The target was a bacterial DUF3168 domain-containing protein: MSAELIVHSLLDRPSIVALVGDRRALVQLPQGSLIPAIVYKVVDVRPYPNVSYQVGSQRSIARVQFNPLATSIAMVQTIHEVLKKEFDFLHHVKVAEKLLVSCRVALRGPVDKDNETGLWTQPYDYLLQFSE

The starting binder was a nanobody: EVQLVESGGGLVQTGDSLRLSCAASGSLSGIFIMAWFRQAPGKQRELVARVLDDGSTEYADFAKVRFTISRDTAKQTVYLQMSSLRPEDTAVYYCAVVDANGLYWGQGTQVTVSS

A model of the two together, with the target as the first chain:
């Protein structure tokens, strides 16, 4: 829930909208959607133990997969470069009424092409550390 | 170095038309997307329209009827034809270009629509 709200807000940034428009879908892209698009899903969310934990604040770490869909691998890779640039400087910022402590890439997945649709994909996983 | 130069903004009256242009120059590597955004005072920058390398277009709801995006691939130029302008269209209009190397923004051109 909180991780999805944070991601939805991050994907509203103009640089990302320039690439994918409103085609930023949780888990599954609607039928007939225009391309390019990003599908994202929250893979898991774990409580984050914090040695300097403040009272009334709970930190979590979410693993979020971002999977662009595009008609060329070059466009998929451009989308990931823009995501990296947008996310690299997010340290202790307020997003969707939450404190986003950090956001960094954890895994770059394999390139794939769907032979029926001709669409390229490459999922990247990011780790989002945040507090309520 | 990539440069985007917007032109065509200005002061017009309600109901007027304007045509914005954005010329891209420099070391561009296969333009995927050309787009127009706008930012009114105190608001976030929002998509107006975009055109992809396959010629397909996308418009914001407020722009679907009144605005037309087009491009000239030979000149690496994108246009926004704005018709039936209204005071709420007053904003700085920004060009955006996406190529294989990333996303580039122009400096913006002011459009002011008076009553």
């Amino acid at each position: 829930m909180s991780a999805e709200l944070i991601v939805h807000s991050l994907l509203d940034r103009p640089s990302i909208v320039a690439l994918v428009g409103d085609r930023r879908a949780l888990v599954q892209l609607p039928q007939g959607s225009l391309i390019p698009a990003i599908v994202y899903k929250v893979v898991d969310v774990r409580p984050y133990p914090n040695v300097s934990y403040q009272v009334g604040s709970q930190r979590s770490i979410a693993r979020v997969q971002f999977n662009p869909l595009a008609t060329s691998i070059a466009m998929v890779q451009t989308i990931h470069e823009v995501l990296k640039k947008e996310f690299d400087f997010l340290h202790h910022v307020k997003v969707a009424e939450k404190l986003l402590v950090s956001c960094r890439v954890a895994l770059r997945g394999p390139v794939d092409k769907d032979n029926e649709t001709g669409l390229w994909t490459q999922p990247y996983d990011y780790l989002l550390q945040f507090s309520e | 170095e990539v440069q985007l130069v917007e032109s065509g903004g200005g002061l017009v009256q309600t109901g007027d038309s304007l045509r914005l242009s954005c010329a891209a120059s420099g070391s561009l590597s296969g333009i995927f997307i050309m787009a127009w955004f706008r930012q009114a005072p105190g608001k976030q920058r929002e998509l107006v329209a975009r055109v992809l390398d396959d010629g397909s277009t996308e418009y914001a709801d407020f722009a679907k009827v009144r605005f037309t995006i087009s491009r000239d691939t030979a000149k690496q130029t994108v246009y926004l034809q704005m018709s039936s302008l209204r005071p709420e269209d007053t904003a700085v209009y920004y060009c955006a270009v996406v190529d294989a190397n990333g996303l580039y923004w122009g400096q913006g051109t002011q459009v002011t629509v008076s009553s």

Numbering is sequential along each chain, with no antibody scheme, and residues are the binder's unless marked as the target's. Every structure here, and every gain, loss or tie in binding, is a computational estimate rather than a measurement.

The site comprised two helical stretches, target Pro14 to Val20 and Ala74 to Val82, and neighbouring loops. Framework residues Phe37, Arg45, Leu47 and Trp105 lay against the first helix, along with Ile33, Arg50, Val98 and Leu103 from the CDRs. CDR1 and CDR3 also reached the second, while Glu58 formed a salt bridge with target Arg23.

## Mutant 1: Val98Ile

Val98 in CDR3 rested against target Leu19. With Val98Ile, binding was predicted to be far poorer. Isoleucine touched both target Ala18 and Leu19, but its extra carbon probably crowded a tight space.

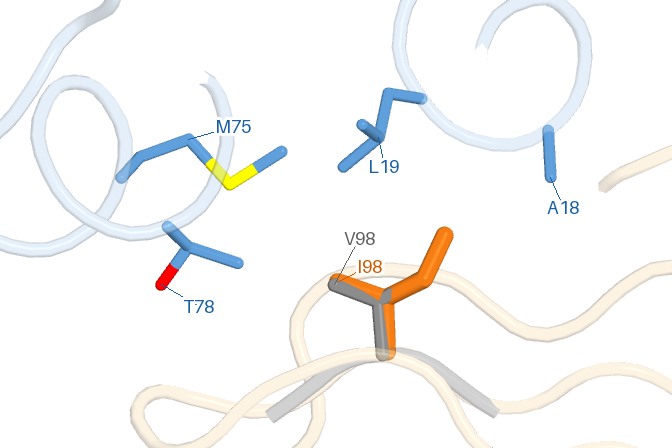
Val98Ile near target Ala18 and Leu19, with the old side chain gray, the new one orange and target residues blue. Throughout, dashed lines are the polar contacts of just the one model drawn; the discussion ignores those that don't recur across predictions.

## Mutant 2: Gly102Ser

Gly102 in CDR3 only grazed target Thr78. For Gly102Ser, expected binding was on par with the parent's, and the parent stayed. Serine was equally peripheral, and Asp99 lost its backbone hydrogen bond to target Thr78 at no evident cost.

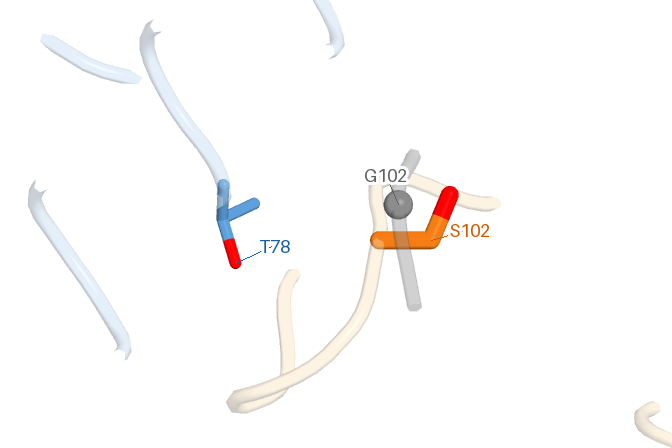
Gly102Ser beside target Thr78.

## Mutant 3: Phe32Ile and Leu52Asn

Phe32 in CDR1 covered target Ala74 and Met75, while Leu52 in CDR2 brushed target Ile35 and Pro36. With Phe32Ile and Leu52Asn, the modelled interaction was greatly weakened. The binder could not be placed reliably. Lost hydrophobic surface may have been responsible, at either position or both.

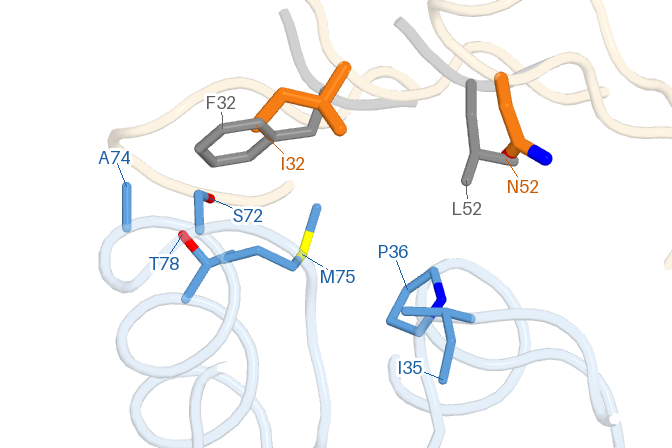
Phe32Ile and Leu52Asn with target Ile35, Pro36, Ala74 and Met75.

## Mutant 4: Phe32Tyr and Asp99Arg

Phe32Tyr added a hydroxyl to the ring over target Ala74 and Met75, and Asp99Arg reversed the charge of a CDR3 residue whose backbone bonded to target Thr78. The predicted consequence was weakened binding. Tyrosine kept only target Met75, arginine lost the hydrogen bond, and Ile33 left target Met75. The hold on the second helix apparently loosened, though neither mutation could be singled out.

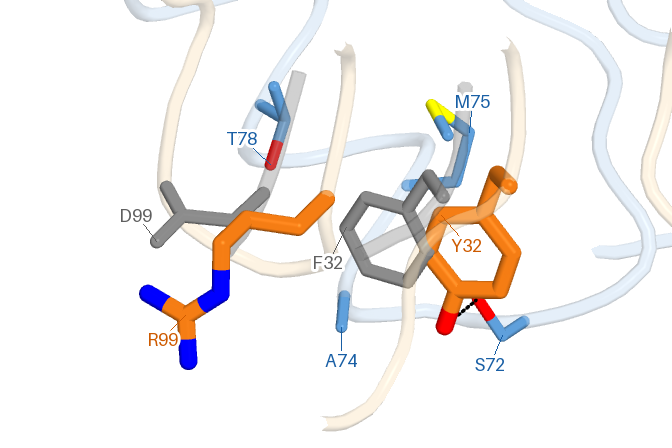
Phe32Tyr and Asp99Arg with target Ala74, Met75 and Thr78.

## Mutant 5: Val98Thr

Val98Thr replaced a methyl with a hydroxyl in the side chain touching target Leu19. Recognition was predicted to deteriorate sharply, and no dependable binding geometry emerged. Since threonine matches valine in size, burying a polar group was the likely problem.

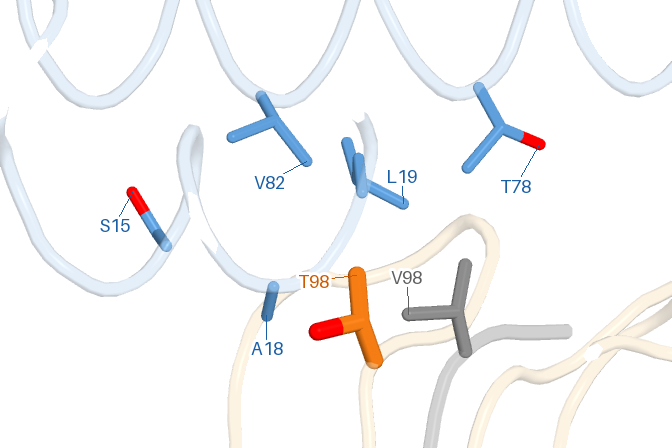
Val98Thr near target Ala18, Leu19 and Thr78.

## Mutant 6: Ser56Arg and Asp99Ser

Ser56 in CDR2 had no lasting contact, while Asp99 held target Thr78 through its backbone. With Ser56Arg and Asp99Ser, binding was predicted to be better, and this became the parent. Arginine hydrogen-bonded to the backbone of target Ile35, and serine kept the bond to target Thr78. Leu103 gained target Val82, while Ile33 lost target Met75. Longer reach at 56, removal of charge at 99, or both could have helped.

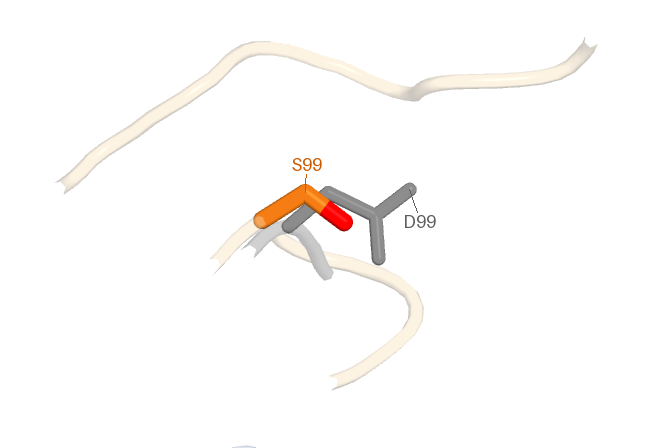
Asp99Ser, with no target residue near enough to be drawn.

## Mutant 7: Gly30Arg

Gly30 in CDR1 made no consistent contact. For Gly30Arg, expected binding matched the parent's, and the mutation was not kept. Arginine merely skimmed target Ser72, presumably too lightly to matter.

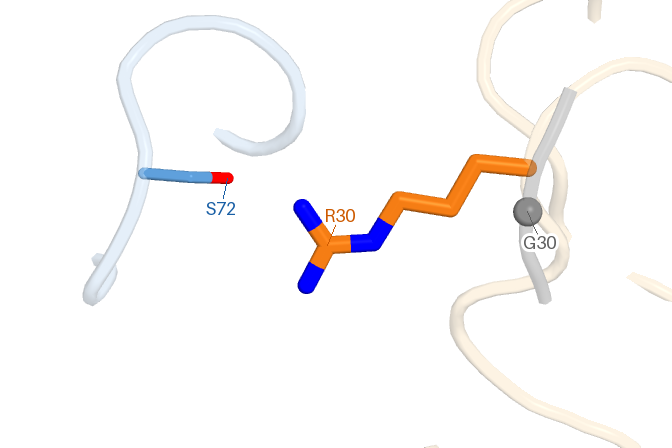
Gly30Arg beside target Ser72.

## Mutant 8: Arg50Val

Arg50 in CDR2 hydrogen-bonded to the backbone of target Ala18 and Leu19 and leaned on target Val20, close to the like charge of target Arg23. In Arg50Val, the computed interaction was much weaker. Valine hardly reached target Ala18, and the binder shifted. Phe32 left target Ala74 and Met75, and Phe37 left target Val17, while Ile31, Asp53 and Ala100 found new contacts on the second helix. Arginine's hydrogen bonds had probably fixed the binder's orientation.

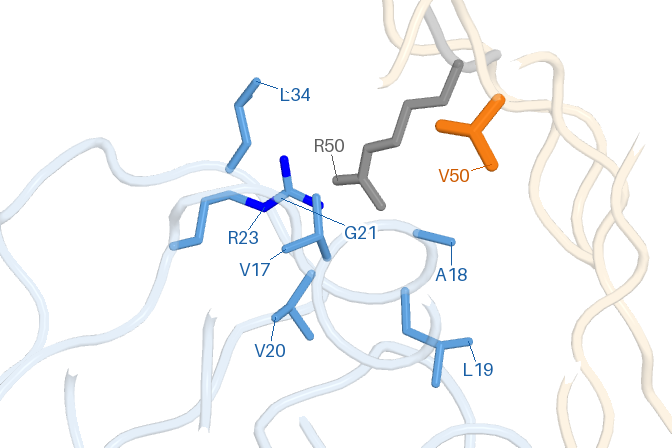
Arg50Val with target Ala18, Leu19, Val20 and Arg23.

## Mutant 9: Gly102Pro

Gly102Pro put a ring into CDR3 where glycine lightly touched target Thr78. The predicted consequence was severely weakened binding, without a trustworthy placement. As serine had been tolerated, proline's restricted backbone likely distorted the loop.

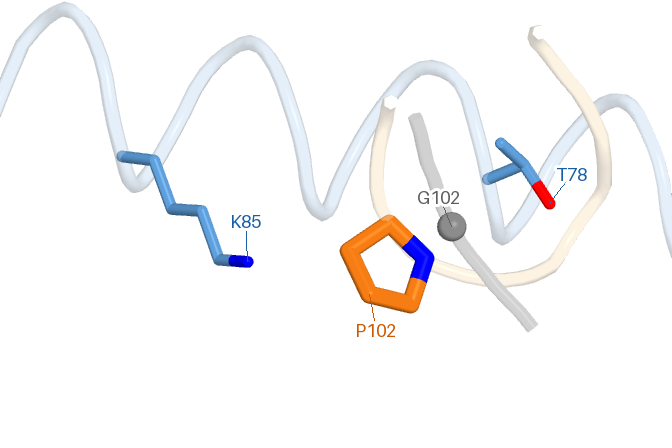
Gly102Pro laid onto the parent's pose, near target Thr78 and Lys85.

## Mutant 10: Ile33Leu

Ile33 in CDR1 sat against target Leu19. With Ile33Leu, recognition was expected to deteriorate greatly. Leucine made only glancing contacts with target Ala18, Leu19 and Met75, and Trp105 lost a hydrogen bond to target Ser15. These residues are isomers, so shape seemed to matter beyond hydrophobicity.

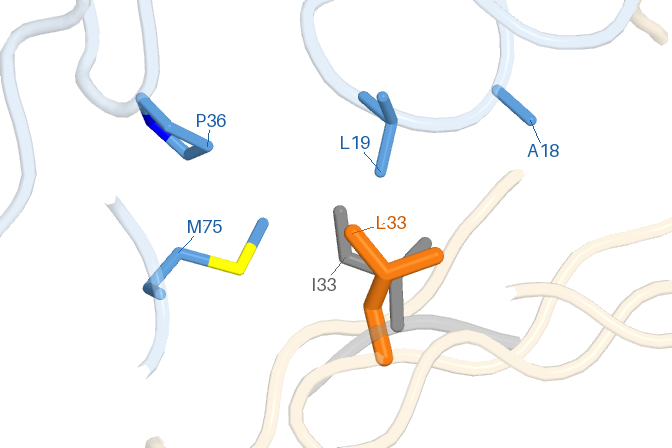
Ile33Leu among target Ala18, Leu19 and Met75.

## Mutant 11: Arg56Met

Arg56 bonded to the backbone of target Ile35. With Arg56Met, binding was predicted to be comparable, and arginine stayed. Methionine lay against target Leu34 instead, so nonpolar contact may have compensated for the hydrogen bond. Glu58 also came near the like charge of target Asp22.

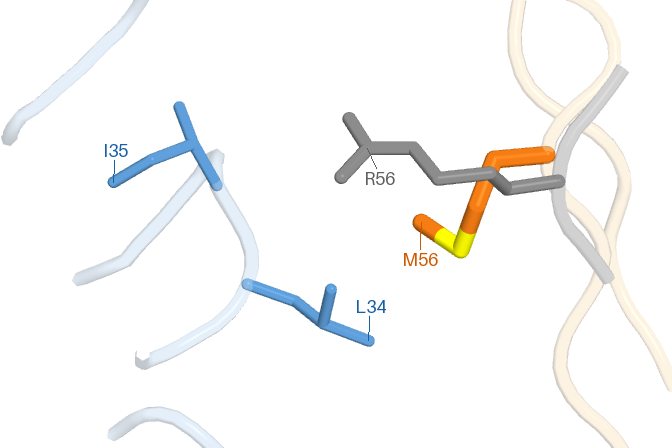
Arg56Met beside target Leu34 and Ile35.

## Mutant 12: Ala100Leu

Ala100 in CDR3 made a backbone hydrogen bond to target Thr78. For Ala100Leu, expected binding was weaker than the parent's. Leucine traded that bond for contact with target Ala74. Ile33 regained target Met75, but Ser99 and Trp105 lost their bonds to target Thr78 and Ser15, respectively. The added bulk probably displaced the loop.

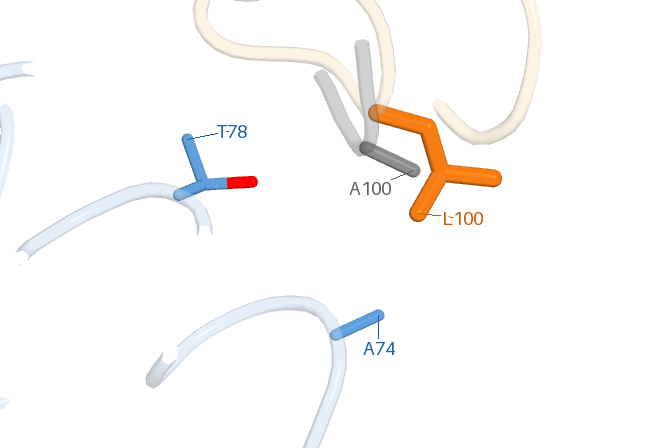
Ala100Leu with target Ala74 and Thr78.

## Mutant 13: Val98Ala

In this parent, Val98 touched target Leu19 and Met75. In Val98Ala, the modelled interaction was strengthened, and the mutation was carried forward. Alanine scarcely met target Leu19 and Arg50 lost target Val20, so contacts did not explain the gain. Together with the isoleucine and threonine results, it suggested a cramped, nonpolar space.

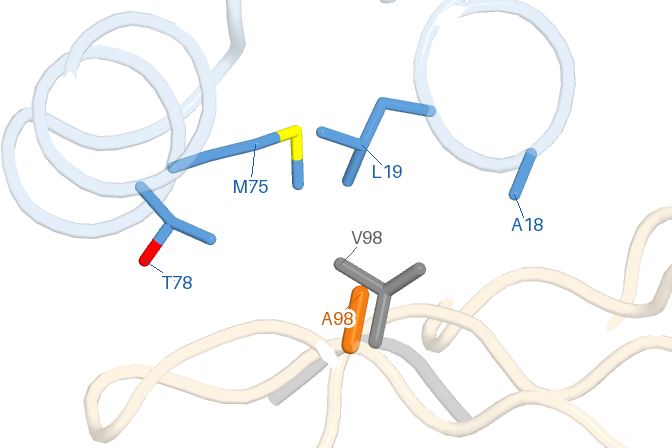
Val98Ala near target Leu19 and Met75.

## Mutant 14: Ser99Glu

Ser99Glu placed an acid on the residue whose backbone bonded to target Thr78. The computed consequence was weakened binding. Yet the bond survived, Ala100 gained one to the same residue, and Arg50 and Arg56 picked up target Val20 and Leu34, respectively. The contacts left the loss unexplained, though charge or length may have been unfavorable.

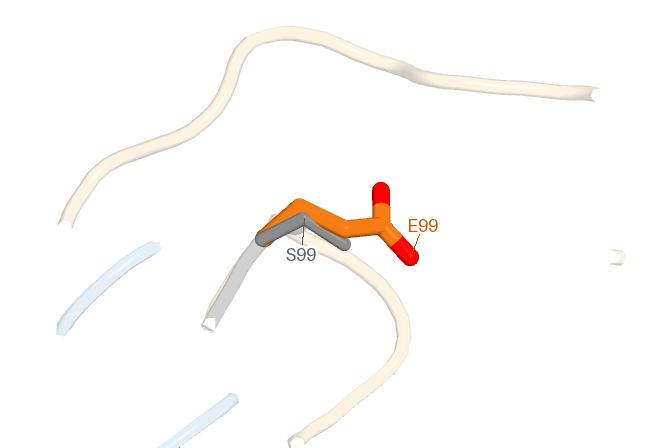
Ser99Glu, with no target residue close enough to appear.

## Mutant 15: Ile33Gln

Ile33Gln put an amide where isoleucine met target Leu19. Recognition was predicted to deteriorate steeply. Glutamine kept that contact and hydrogen-bonded to the backbone of target Ala18 and Leu19, and Leu103 and Trp105 gained target Ala18. However, Arg50 switched a bond from target Leu19 to target Val17, which Leu47 no longer touched. Glutamine may have competed with arginine for the same backbone.

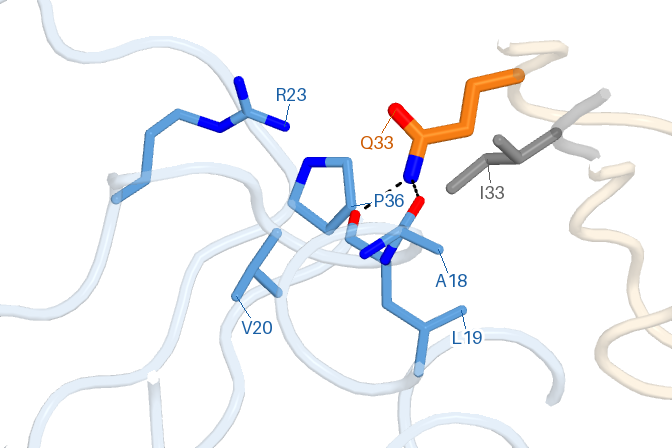
Ile33Gln with target Ala18, Leu19 and Val20.

## Mutant 16: Leu52Phe

Leu52 only just reached target Ile35 and Pro36. With Leu52Phe, binding was predicted to be better, making this the parent. Phenylalanine settled on target Pro36, Ala98 closed onto target Leu19, and Leu103 gained target Ala18, although Arg56 now lay near positively charged target Arg23. Aromatic rings pair well with proline, which plausibly explained the gain.

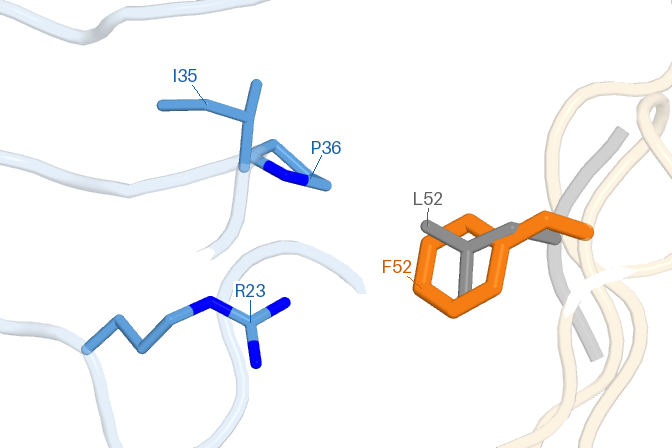
Leu52Phe with target Arg23, Ile35 and Pro36.

## Mutant 17: Arg56Ile

Arg56 lay near target Arg23 and still bonded to the backbone of target Ile35. For Arg56Ile, expected binding was weaker than the parent's. Isoleucine removed the like-charge pairing but found no stable contact. Unlike arginine or methionine, it was probably too short to reach the target loop.

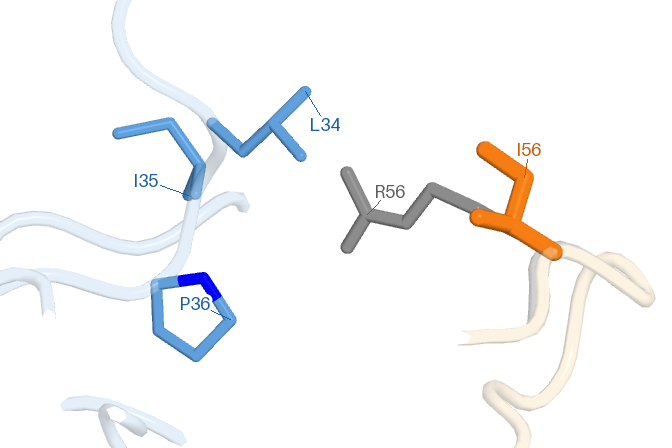
Arg56Ile near target Leu34, Ile35 and Pro36.

## The final design and what the target wants

The best design was mutant 16, carrying Leu52Phe, Ser56Arg, Val98Ala and Asp99Ser: EVQLVESGGGLVQTGDSLRLSCAASGSLSGIFIMAWFRQAPGKQRELVARVFDDGRTEYADFAKVRFTISRDTAKQTVYLQMSSLRPEDTAVYYCAVASANGLYWGQGTQVTVSS

It was predicted to bind far better than the starting nanobody, through a confidently modelled interface.

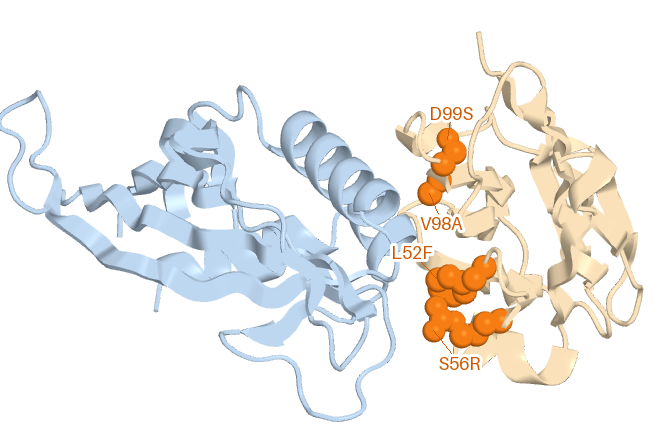
The final complex, with the target pale blue, the binder pale orange and the mutated side chains as orange spheres.

The predictions favored a largely hydrophobic face over both target helices, secured by hydrogen bonds involving backbone atoms. At its centre, Arg50 bonded to target Ala18 and Leu19, and Ile33 fitted against target Leu19. The framework contacts and the Glu58 salt bridge persisted but were never mutated, while Phe32 was changed only in pairs that fared worse.

Around that core, the predictions favored a small nonpolar residue at 98, an aromatic ring at 52 against target Pro36, and a long, flexible side chain at 56 to reach target Leu34 or Ile35. Small residues suited 99 and 100, beside target Thr78. They disfavored valine at 50, leucine or glutamine at 33, added bulk or polarity at 98, glutamate at 99, leucine at 100, isoleucine at 56 and proline at 102. Extra contacts alone did not ensure better predicted binding, particularly when they disturbed existing hydrogen bonds.